# A minibinder against a cobalamin-binding protein

The starting design is a 74-residue minibinder that lays a helix and the edge of a sheet against a cobalamin-binding protein from an unclassified Methanothrix. All structures and outcomes here are computed, and none has been tested by experiment.

Target sequence: MDYGIPVLRYRLLHIDALIPMIKDLGVVLGKEKDATEMADRISGYYNDILDRTKKIADNDRPSVYFMSMGHFDWTANKDSTGHTRIVEAAGRNIAADLATKVPHVDMEWVIEQNPEIIVYSMSQEQYKANTPTIQEMQAKRDEIMSLPGFEDIDAVKTGRVYITDIKMASGLSELVNMLYYAKWMHPDLFKDIDPRAVHKELLQKYFDMDIDGIFQVYPDGPVQAKEEGAVLSKQ

Starting design: MIDEEDRFLFEGNTEFVISLIERLGDPELDVETKGGELSYSIDVRVKSDPDKRFRVELVEFDDYDEVFGLILRR

Predicted starting complex, target first:
Amino acid sequence: MDYGIPVLRYRLLHIDALIPMIKDLGVVLGKEKDATEMADRISGYYNDILDRTKKIADNDRPSVYFMSMGHFDWTANKDSTGHTRIVEAAGRNIAADLATKVPHVDMEWVIEQNPEIIVYSMSQEQYKANTPTIQEMQAKRDEIMSLPGFEDIDAVKTGRVYITDIKMASGLSELVNMLYYAKWMHPDLFKDIDPRAVHKELLQKYFDMDIDGIFQVYPDGPVQAKEEGAVLSKQ
Amino acid sequence: MIDEEDRFLFEGNTEFVISLIERLGDPELDVETKGGELSYSIDVRVKSDPDKRFRVELVEFDDYDEVFGLILRR
């Protein structure tokens, strides 16, 4: 009885660990075809990001300040998944070399670093539903852009302040979070990618789930279309 | 040493793994979970053939065995 029991053991911190786990589940469940198809679909999107961003020179990687777990002054050093996501999307984490994994910084330090991009991750205690509403995310972005002294930061001057949620950073949503990061950091290079459309596809196809009203970011990426031509025109 | 970032990731990925097992296995599976703050065990059995079973062990911290992936239990 104790012999021959398959054990699957994982430390799942990022999308690259999820892909082989899906395939292993296919083996133990006798669903190898379905699991391989899903893993290959996810891997295709992930590898496409990496293939594009690996070619980007260090001088072309925008500087990023990541605001972690609902705090303006908590960030992420090089040992964190937040750092990995920035680097794989071809950003440069201004906090990479700080001493602790979740450093607490002074806002004056952030202003001095002058990041080109700010990303804020909301956490569950900031909203009552399962995920934040667009209105809650917009309000948080407005709050960040109004922080004293932040008017001098390049990210604020150019409007490159983005809101995500901690629930985007795990499971299938982590891939989509990566697509958003890539598009935020290199909008021209990723013009052909619609992360919300990818999210809808994956949820519907593999989990029979509807995305509407859940799993949102704000803004969902640079919009180069006219005011009427963006995805904003319907529902 | 507890890392709040890794805690949120661990909880979200645990939910994902459970959902994935249930989706791939459809209603023929018995799924029993047991977990603490930094580790989680998911025992899966086929209802019609309980001898067909496996375990998923999700770990958040480094003091667990370094072997990751499919492991035959002894």
């Amino acid at each position: 009885m104790d012999y021959g029991i398959p054990v699957l053991r994982y430390r799942l911190l990022h999308i690259d660990a999820l892909i082989p786990m899906i395939k292993d589940l296919g083996v133990v469940l006798g669903k190898e075809k379905d699991a391989t198809e899903m893993a290959d679909r996810i891997s295709g999107y992930y590898n496409d990001i990496l293939d594009r961003t690996k070619k980007i020179a260090d001088n072309d990687r925008p500087s990023v300040y990541f605001m972690s777990m609902g705090h303006f002054d908590w960030t992420a050093n090089k040992d964190s998944t937040g750092h990995t996501r920035i680097v794989e999307a071809a950003g440069r984490n201004i906090a990479a070399d700080l001493a602790t994994k979740v450093p607490h910084v002074d806002m004056e330090w952030v202003i001095e670093q002058n990041p080109e991009i700010i990303v804020y991750s909301m956490s569950q205690e900031q909203y009552k539903a399962n995920t934040p509403t667009i209105q809650e995310m917009q309000a948080k972005r407005d709050e960040i852009m109004s922080l004293p002294g932040f008017e001098d930061i390049d990210a604020v001057k150019t409007g490159r302040v983005y809101i995500t949620d901690i629930k985007m950073a795990s499971g299938l949503s982590e891939l989509v979070n990566m697509l958003y990061y890539a598009k935020w950091m290199h909008p021209d290079l990723f013009k052909d990618i619609d992360p919300r459309a990818v999210h809808k596809e994956l949820l519907q196809k593999y989990f029979d789930m509807d995305i509407d009203g859940i799993f949102q970011v704000y803004p969902d990426g640079p919009v180069q279309a006219k005011e009427e031509g963006a995805v904003l025109s319907k529902q | 040493m507890i890392d709040e970032e890794d805690r949120f990731l661990f909880e979200g990925n645990t939910e994902f793994v459970i959902s994935l097992i249930e989706r791939l296995g459809d209603p023929e599976l018995d799924v029993e979970t047991k977990g603490g703050e930094l580790s989680y065990s998911i025992d899966v059995r086929v209802k019609s053939d309980p001898d067909k079973r496996f375990r998923v062990e999700l770990v958040e911290f480094d003091d667990y065995d370094e072997v990751f992936g499919l492991i035959l239990r002894r």

The binder's first helix runs from target Met69 and Lys101 to a nonpolar patch around target Leu18, Leu25 and Phe207. Its third and fourth strands make backbone hydrogen bonds to the target's strand from Val7 to Arg11. Each step replaces binder residues in the best design so far and is compared with that design.

## Polar side chains around the interface

Q: Step 1 makes Arg55Lys in the third strand, where the arginine's backbone pairs with target Pro6 and Leu8. Is binding lost?

A: No, predicted binding is preserved, and the starting design stays. Lysine keeps the pairing and adds a salt bridge to target Asp2. Backbone bonds need no particular side chain, which may explain the tolerance.

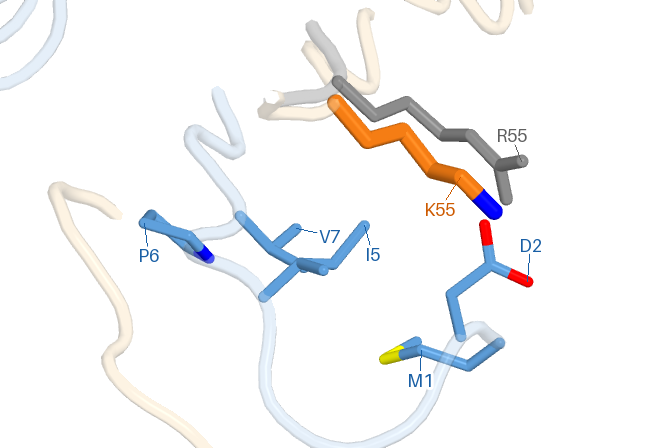
Arg55Lys near target Asp2 and Pro6, with the old side chain gray, the new one orange and target residues blue. Each close-up shows one of several predicted models, with close polar atoms joined by dashes; some don't hold up in repeat predictions, and the text doesn't count them.

Q: Step 2 makes Glu4Asp, shortening a helix residue that rests against target Met69. Is this an improvement?

A: No, modelled binding is neither better nor worse, so the replacement is set aside. Aspartate keeps the charge and still reaches Met69.

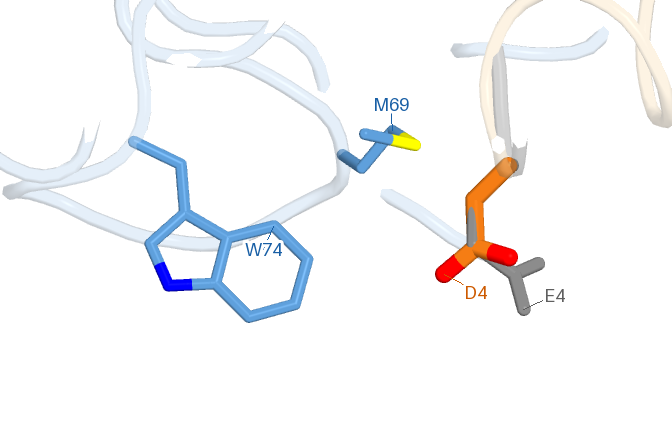
Glu4Asp beside target Met69 and Trp74.

Q: Step 3 combines Arg23Ala and Glu60Tyr. The helix arginine touches target Phe207 and hydrogen-bonds to the backbone of Tyr206, while the strand glutamate makes a backbone hydrogen bond to target Arg11. What consequence does this have?

A: Predicted binding becomes stronger, and both replacements are carried forward. Those hydrogen bonds disappear, but Ala23 still meets Phe207, Tyr60 grazes target Leu13, and binder Leu24 gains target Ala35. A small nonpolar residue may suit the aromatic neighbour, though neither replacement can be credited separately.

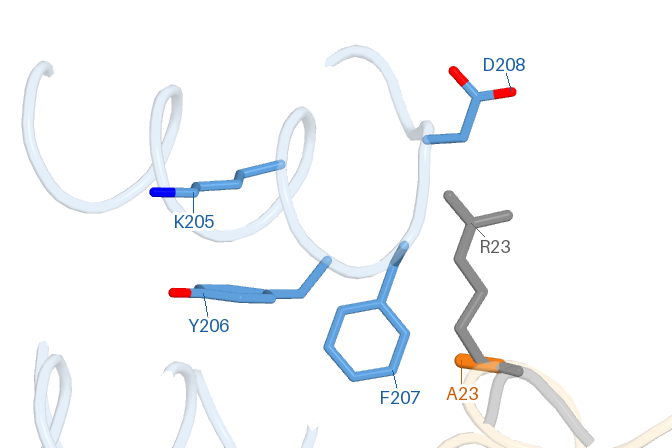
Arg23Ala beside target Tyr206 and Phe207.

## The paired strands

Q: Step 4 makes Val56Ile in the third strand, where valine only brushes target Leu8 and Leu25. Should we expect to keep, gain or lose binding?

A: It is likely to lose binding, and is dropped. Isoleucine reaches target Tyr10 and Leu25, but binder Val59 and Phe68 lose target Arg11. The extra bulk may disturb how the strands sit.

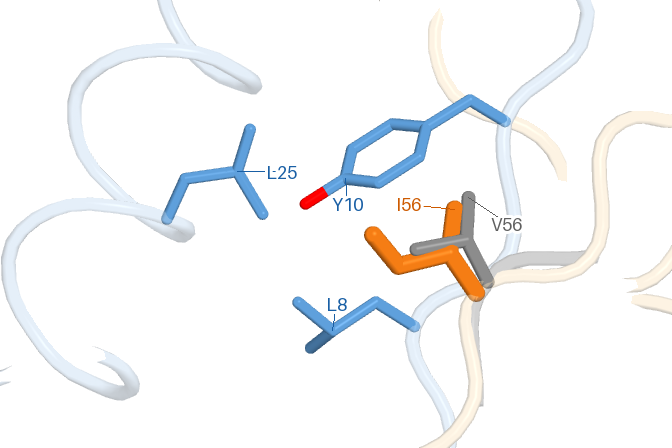
Val56Ile among target Leu8, Tyr10 and Leu25.

Q: Step 5 pairs Glu57Asp with Phe61Glu. Glu57 touches target Val7, bonds to the backbone of Leu8 and Tyr10, and forms a salt bridge with Arg9; Phe61 skims target Arg11. Is the variant a stronger binder or a weaker one?

A: Neither; it is predicted to bind equivalently and is not kept. Asp57 gives up Val7 but retains the backbone bonds and salt bridge, and Glu61 stays marginal, so the main interactions seem intact.

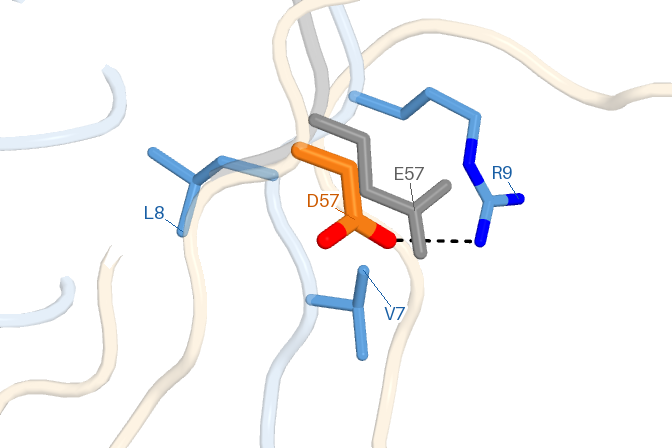
Glu57Asp beside target Val7, Leu8 and Arg9.

Q: Step 6 makes Gly69Ala in the fourth strand, where glycine pairs with the backbone of target Arg9. Is binding lost?

A: Yes, computed binding declines, and glycine stays. Alanine loses the pairing and only grazes target Val7 and Leu8. In this setting, the added methyl group seems to unsettle the strand without gaining a substitute bond.

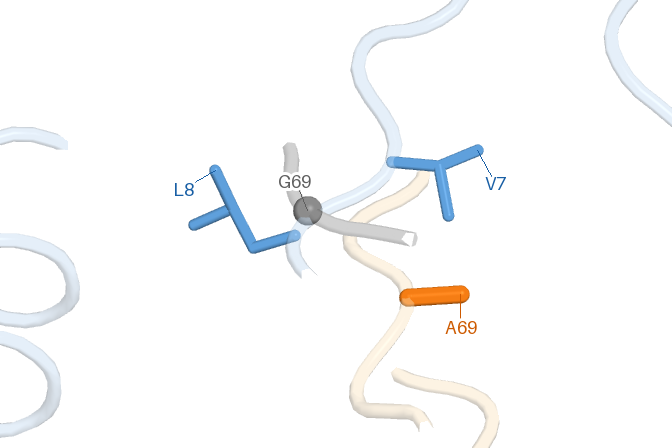
Gly69Ala near target Val7 and Leu8, with the old binder overlaid on the new pose.

Q: Step 7 brings Val56Tyr and Leu58Tyr into the third strand. The valine lightly touches target Leu8 and Leu25, and the leucine lies against target Tyr10 and Leu12. Is this an improvement?

A: No, it is a large predicted regression and is discarded. The binder changes position, Tyr58 retains only Leu12, Tyr56 hardly reaches that same residue, and binder Phe54 loses target Pro6 and Leu8. The rings together probably need more room than this face offers.

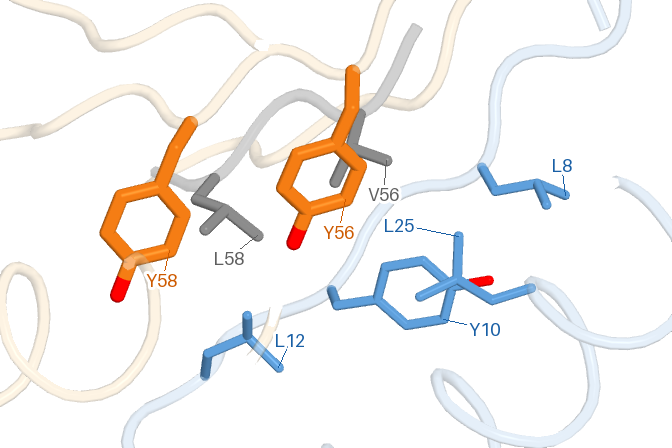
Val56Tyr and Leu58Tyr near target Leu8, Tyr10, Leu12 and Leu25.

Q: Step 8 combines Tyr64Glu, Gly69Ala and Arg73Leu, in and around the fourth strand. Tyr64 brushes target Arg11, Gly69 pairs with target Arg9, and Arg73 skims target Gly4 and Ile5. What happens to binding?

A: It becomes stronger in the prediction, and all three are carried forward. Glu64 forms a salt bridge with Arg9. Ala69 now pairs with target Tyr10, and Leu73 pairs with target Pro6 while touching Tyr3, suggesting that the strand has slipped into a new register. Gly69Ala alone was unfavorable, so its effect appears to depend on its companions.

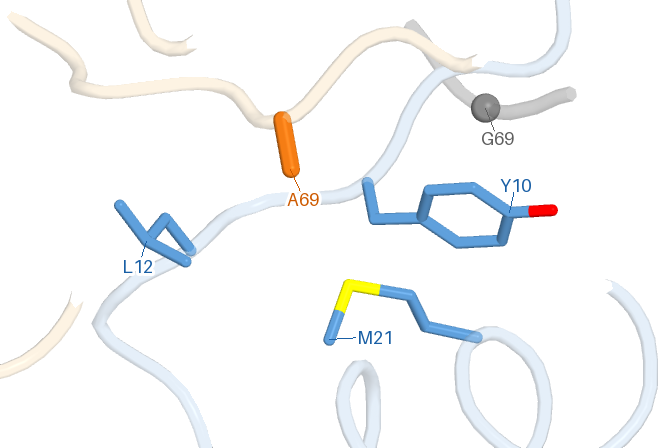
Gly69Ala near target Tyr10, Leu12 and Met21, with the old binder overlaid on the new pose.

Q: Step 9 makes Leu70Asp in the same strand, where leucine lies against target Val7 and Arg9. Will binding be kept, gained or lost?

A: It is expected to weaken, so leucine stays. Aspartate finds no lasting partner, and binder Glu64 loses its salt bridge to Arg9. The site appears to favor a nonpolar side chain against the valine and the arginine's hydrocarbon stem, despite the nearby positive charge.

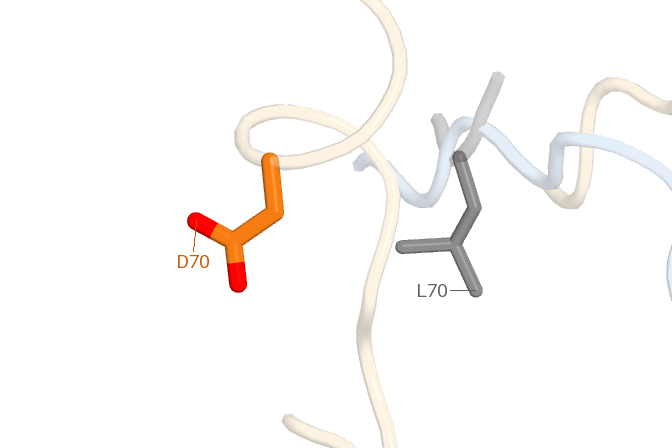
Leu70Asp, with the old binder overlaid on the new pose and no target residue close enough to draw.

## The helix and the target's loops

Q: Step 10 makes Glu5Asp and Asn13Glu in the helix and Glu66Val in the fourth strand. Glu5 meets target Met69 and forms a salt bridge with Arg85. Asn13 touches target Leu12, Leu13 and Ser170 and bonds to the backbone of Gly171. Glu66 has a salt bridge to target Arg11 and a hydrogen bond to His14. Stronger or weaker?

A: Weaker, by prediction, and the set is dropped. Glu13 keeps the asparagine's contacts, but Asp5 loses Arg85, and Val66 trades its polar partners for target Leu12. Binder Asp3 and Asp6 also lose their salt bridges to target Lys101. The lost charge pairs are a plausible cause, though no single replacement is isolated.

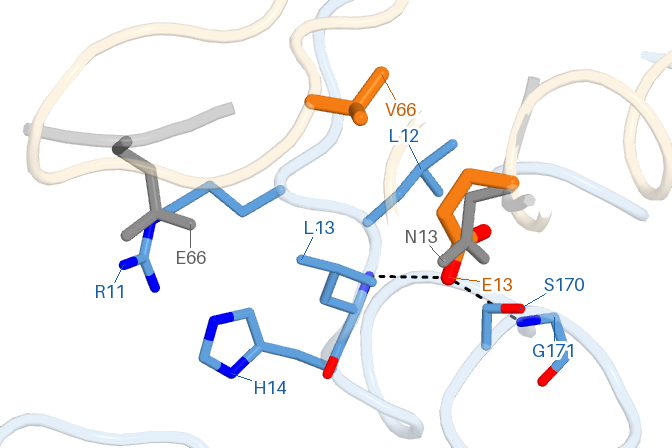
Asn13Glu and Glu66Val near target Arg11, Leu12, His14 and Gly171.

Q: Step 11 joins Gly12Ser to Glu66Val. The helix glycine just reaches target Ser170, and the glutamate holds target Arg11 and His14. Is binding lost?

A: Yes, modelled binding declines, and the pair is not kept. Ser12 hardly engages Ser170, while Val66 again turns to target Leu12. Its new backbone bond there may not repay the loss of the glutamate's polar contacts.

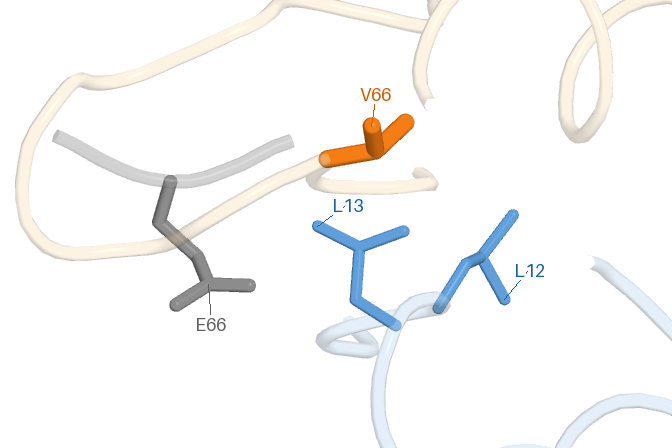
Glu66Val beside target Leu12 and Leu13, with the old binder overlaid on the new pose.

Q: Step 12 makes Gly12Ser alone, at that faint contact with target Ser170. Does it improve binding?

A: Yes, it is a predicted improvement and becomes the best design so far. Serine now hydrogen-bonds to Ser170, and binder Leu9 touches that residue too. The hydroxyl plausibly helps anchor the helix, and the contrast with step 11 points to Glu66Val as the liability there.

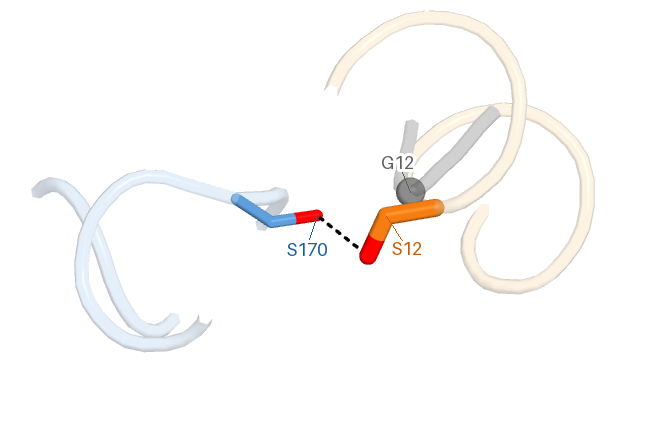
Gly12Ser beside target Ser170.

Q: Step 13 makes Glu5Asp alone, where glutamate now rests against target Met69 and Ile166. What is the consequence?

A: Computed binding becomes weaker, so glutamate stays. Aspartate keeps Ile166 and bonds to target Ser123, but leaves Met69, and binder Asp3 loses target Lys101 and Val102. As in step 10, shortening this residue accompanies lost contacts at the helix's start, suggesting that its length helps seat that end.

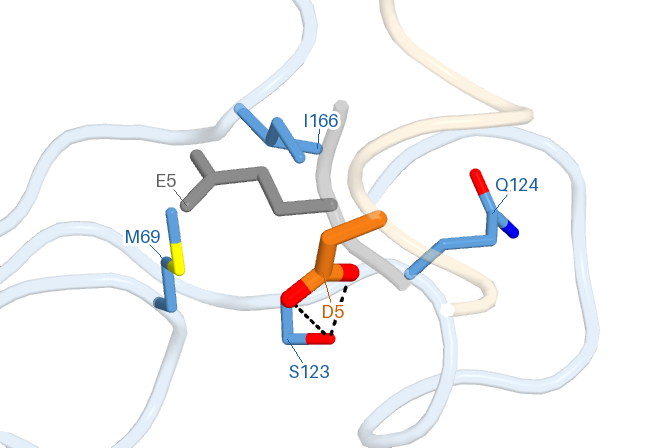
Glu5Asp near target Met69, Ser123 and Ile166, with the old binder overlaid on the new pose.

Q: Step 14 pairs Asn13Glu with Phe68Ile. Asn13 bonds to target Gly171 amid Leu12, Leu13 and Ser170, and Phe68 spans target Arg9, Tyr10 and Arg11. Should we expect to keep, gain or lose binding?

A: It is likely to lose binding, and neither replacement is kept. Glu13 retains its neighbours but sits near the like charge of target Glu174, while Ile68 loses Tyr10. Repulsion, reduced coverage or both could be responsible.

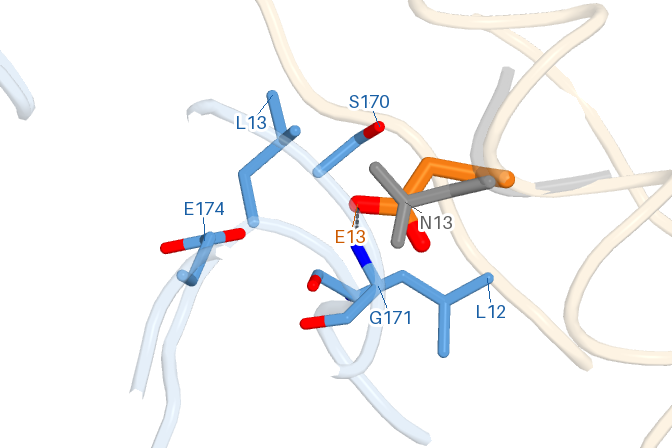
Asn13Glu near target Ser170, Gly171 and Glu174.

## The nonpolar faces of helix and strand

Q: Step 15 combines Val17Gln and Ile71Asp. The helix valine grazes target Leu12 and Met21; the strand isoleucine pairs with target Leu8 and nestles against Tyr10 and Leu25. Is the result a stronger binder or a weaker one?

A: It is predicted to be much weaker, and is discarded. Gln17 meets Met21, but Asp71 holds no stable contact and the binder settles differently. A charge in that nonpolar site is the likelier cause, although the two replacements are not separated.

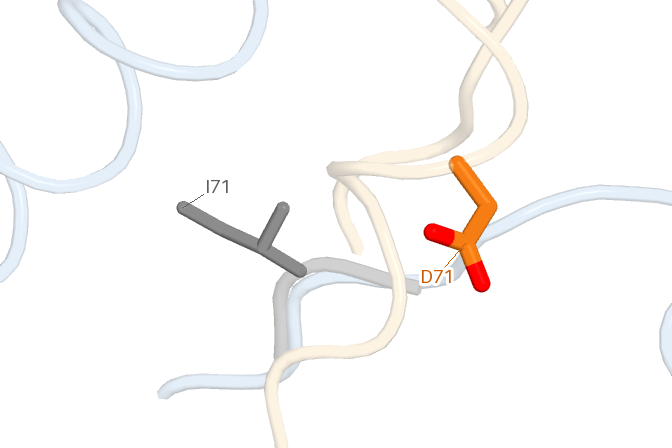
Ile71Asp, with the old binder overlaid on the new pose and no target residue within drawing range.

Q: Step 16 makes Phe8Val and Ser19Glu in the helix. Phe8 lies against target Ile166 and Lys167, and Ser19 against target Phe207. Is binding lost?

A: Yes, predicted binding declines sharply, and the pair is dropped. Val8 exchanges Ile166 for target Gln124, Glu19 puts a charge against Phe207, and binder Asp3 loses target Lys101. Either the missing ring or the new charge could loosen the helix.

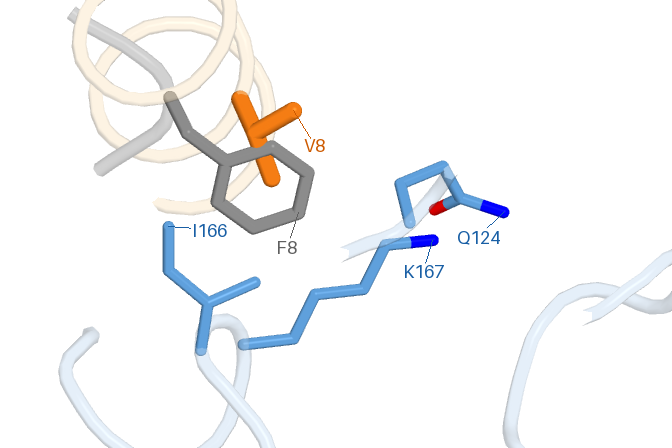
Phe8Val near target Gln124, Ile166 and Lys167.

## The whole interface

The best design overall comes from step 12 and carries Gly12Ser, Arg23Ala, Glu60Tyr, Tyr64Glu, Gly69Ala and Arg73Leu. It is predicted to bind far better than the start, with a confidently modelled interface.

Final design: MIDEEDRFLFESNTEFVISLIEALGDPELDVETKGGELSYSIDVRVKSDPDKRFRVELVYFDDEDEVFALILLR

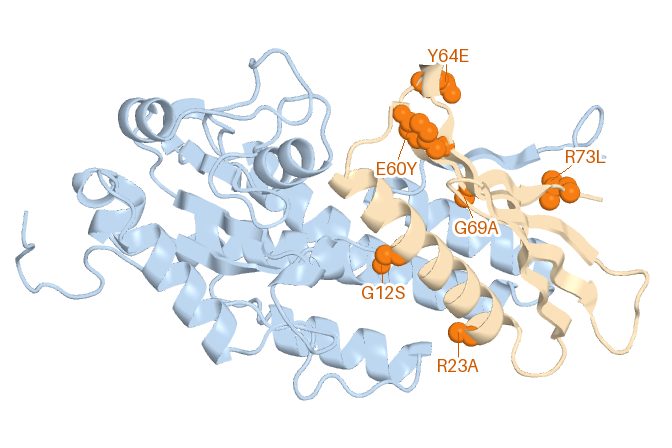
The final complex, with the target pale blue, the binder pale orange and side chains that differ from the start as orange spheres.

The predictions favor a fourth strand paired along the target's edge, with binder Val67, Ala69, Ile71 and Leu73 bonding to the backbone of target Leu12, Tyr10, Leu8 and Pro6. Binder positions 68, 70 and 71 suit sizeable nonpolar side chains, and glutamates at 64 and 66 complement target Arg9, Arg11 and His14.

Along the helix, the favored design sets nonpolar Phe8 and Leu9 against target Ile166, and Phe16, Leu20 and Leu24 into the patch formed by target Leu18, Leu25, Leu29 and Phe207. Small residues at binder 19 and 23 meet Phe207, neutral Ser12 and Asn13 hydrogen-bond to target Ser170 and Gly171, and binder Asp3 and Asp6 pair with target Lys101.

The predictions argue against aspartate at binder 70, extra bulk at 56, shortening Glu5 and putting valine at 66. On evidence from combined replacements only, they also discourage acids at binder 13, 19 and 71 and the removal of the rings at 8 and 68.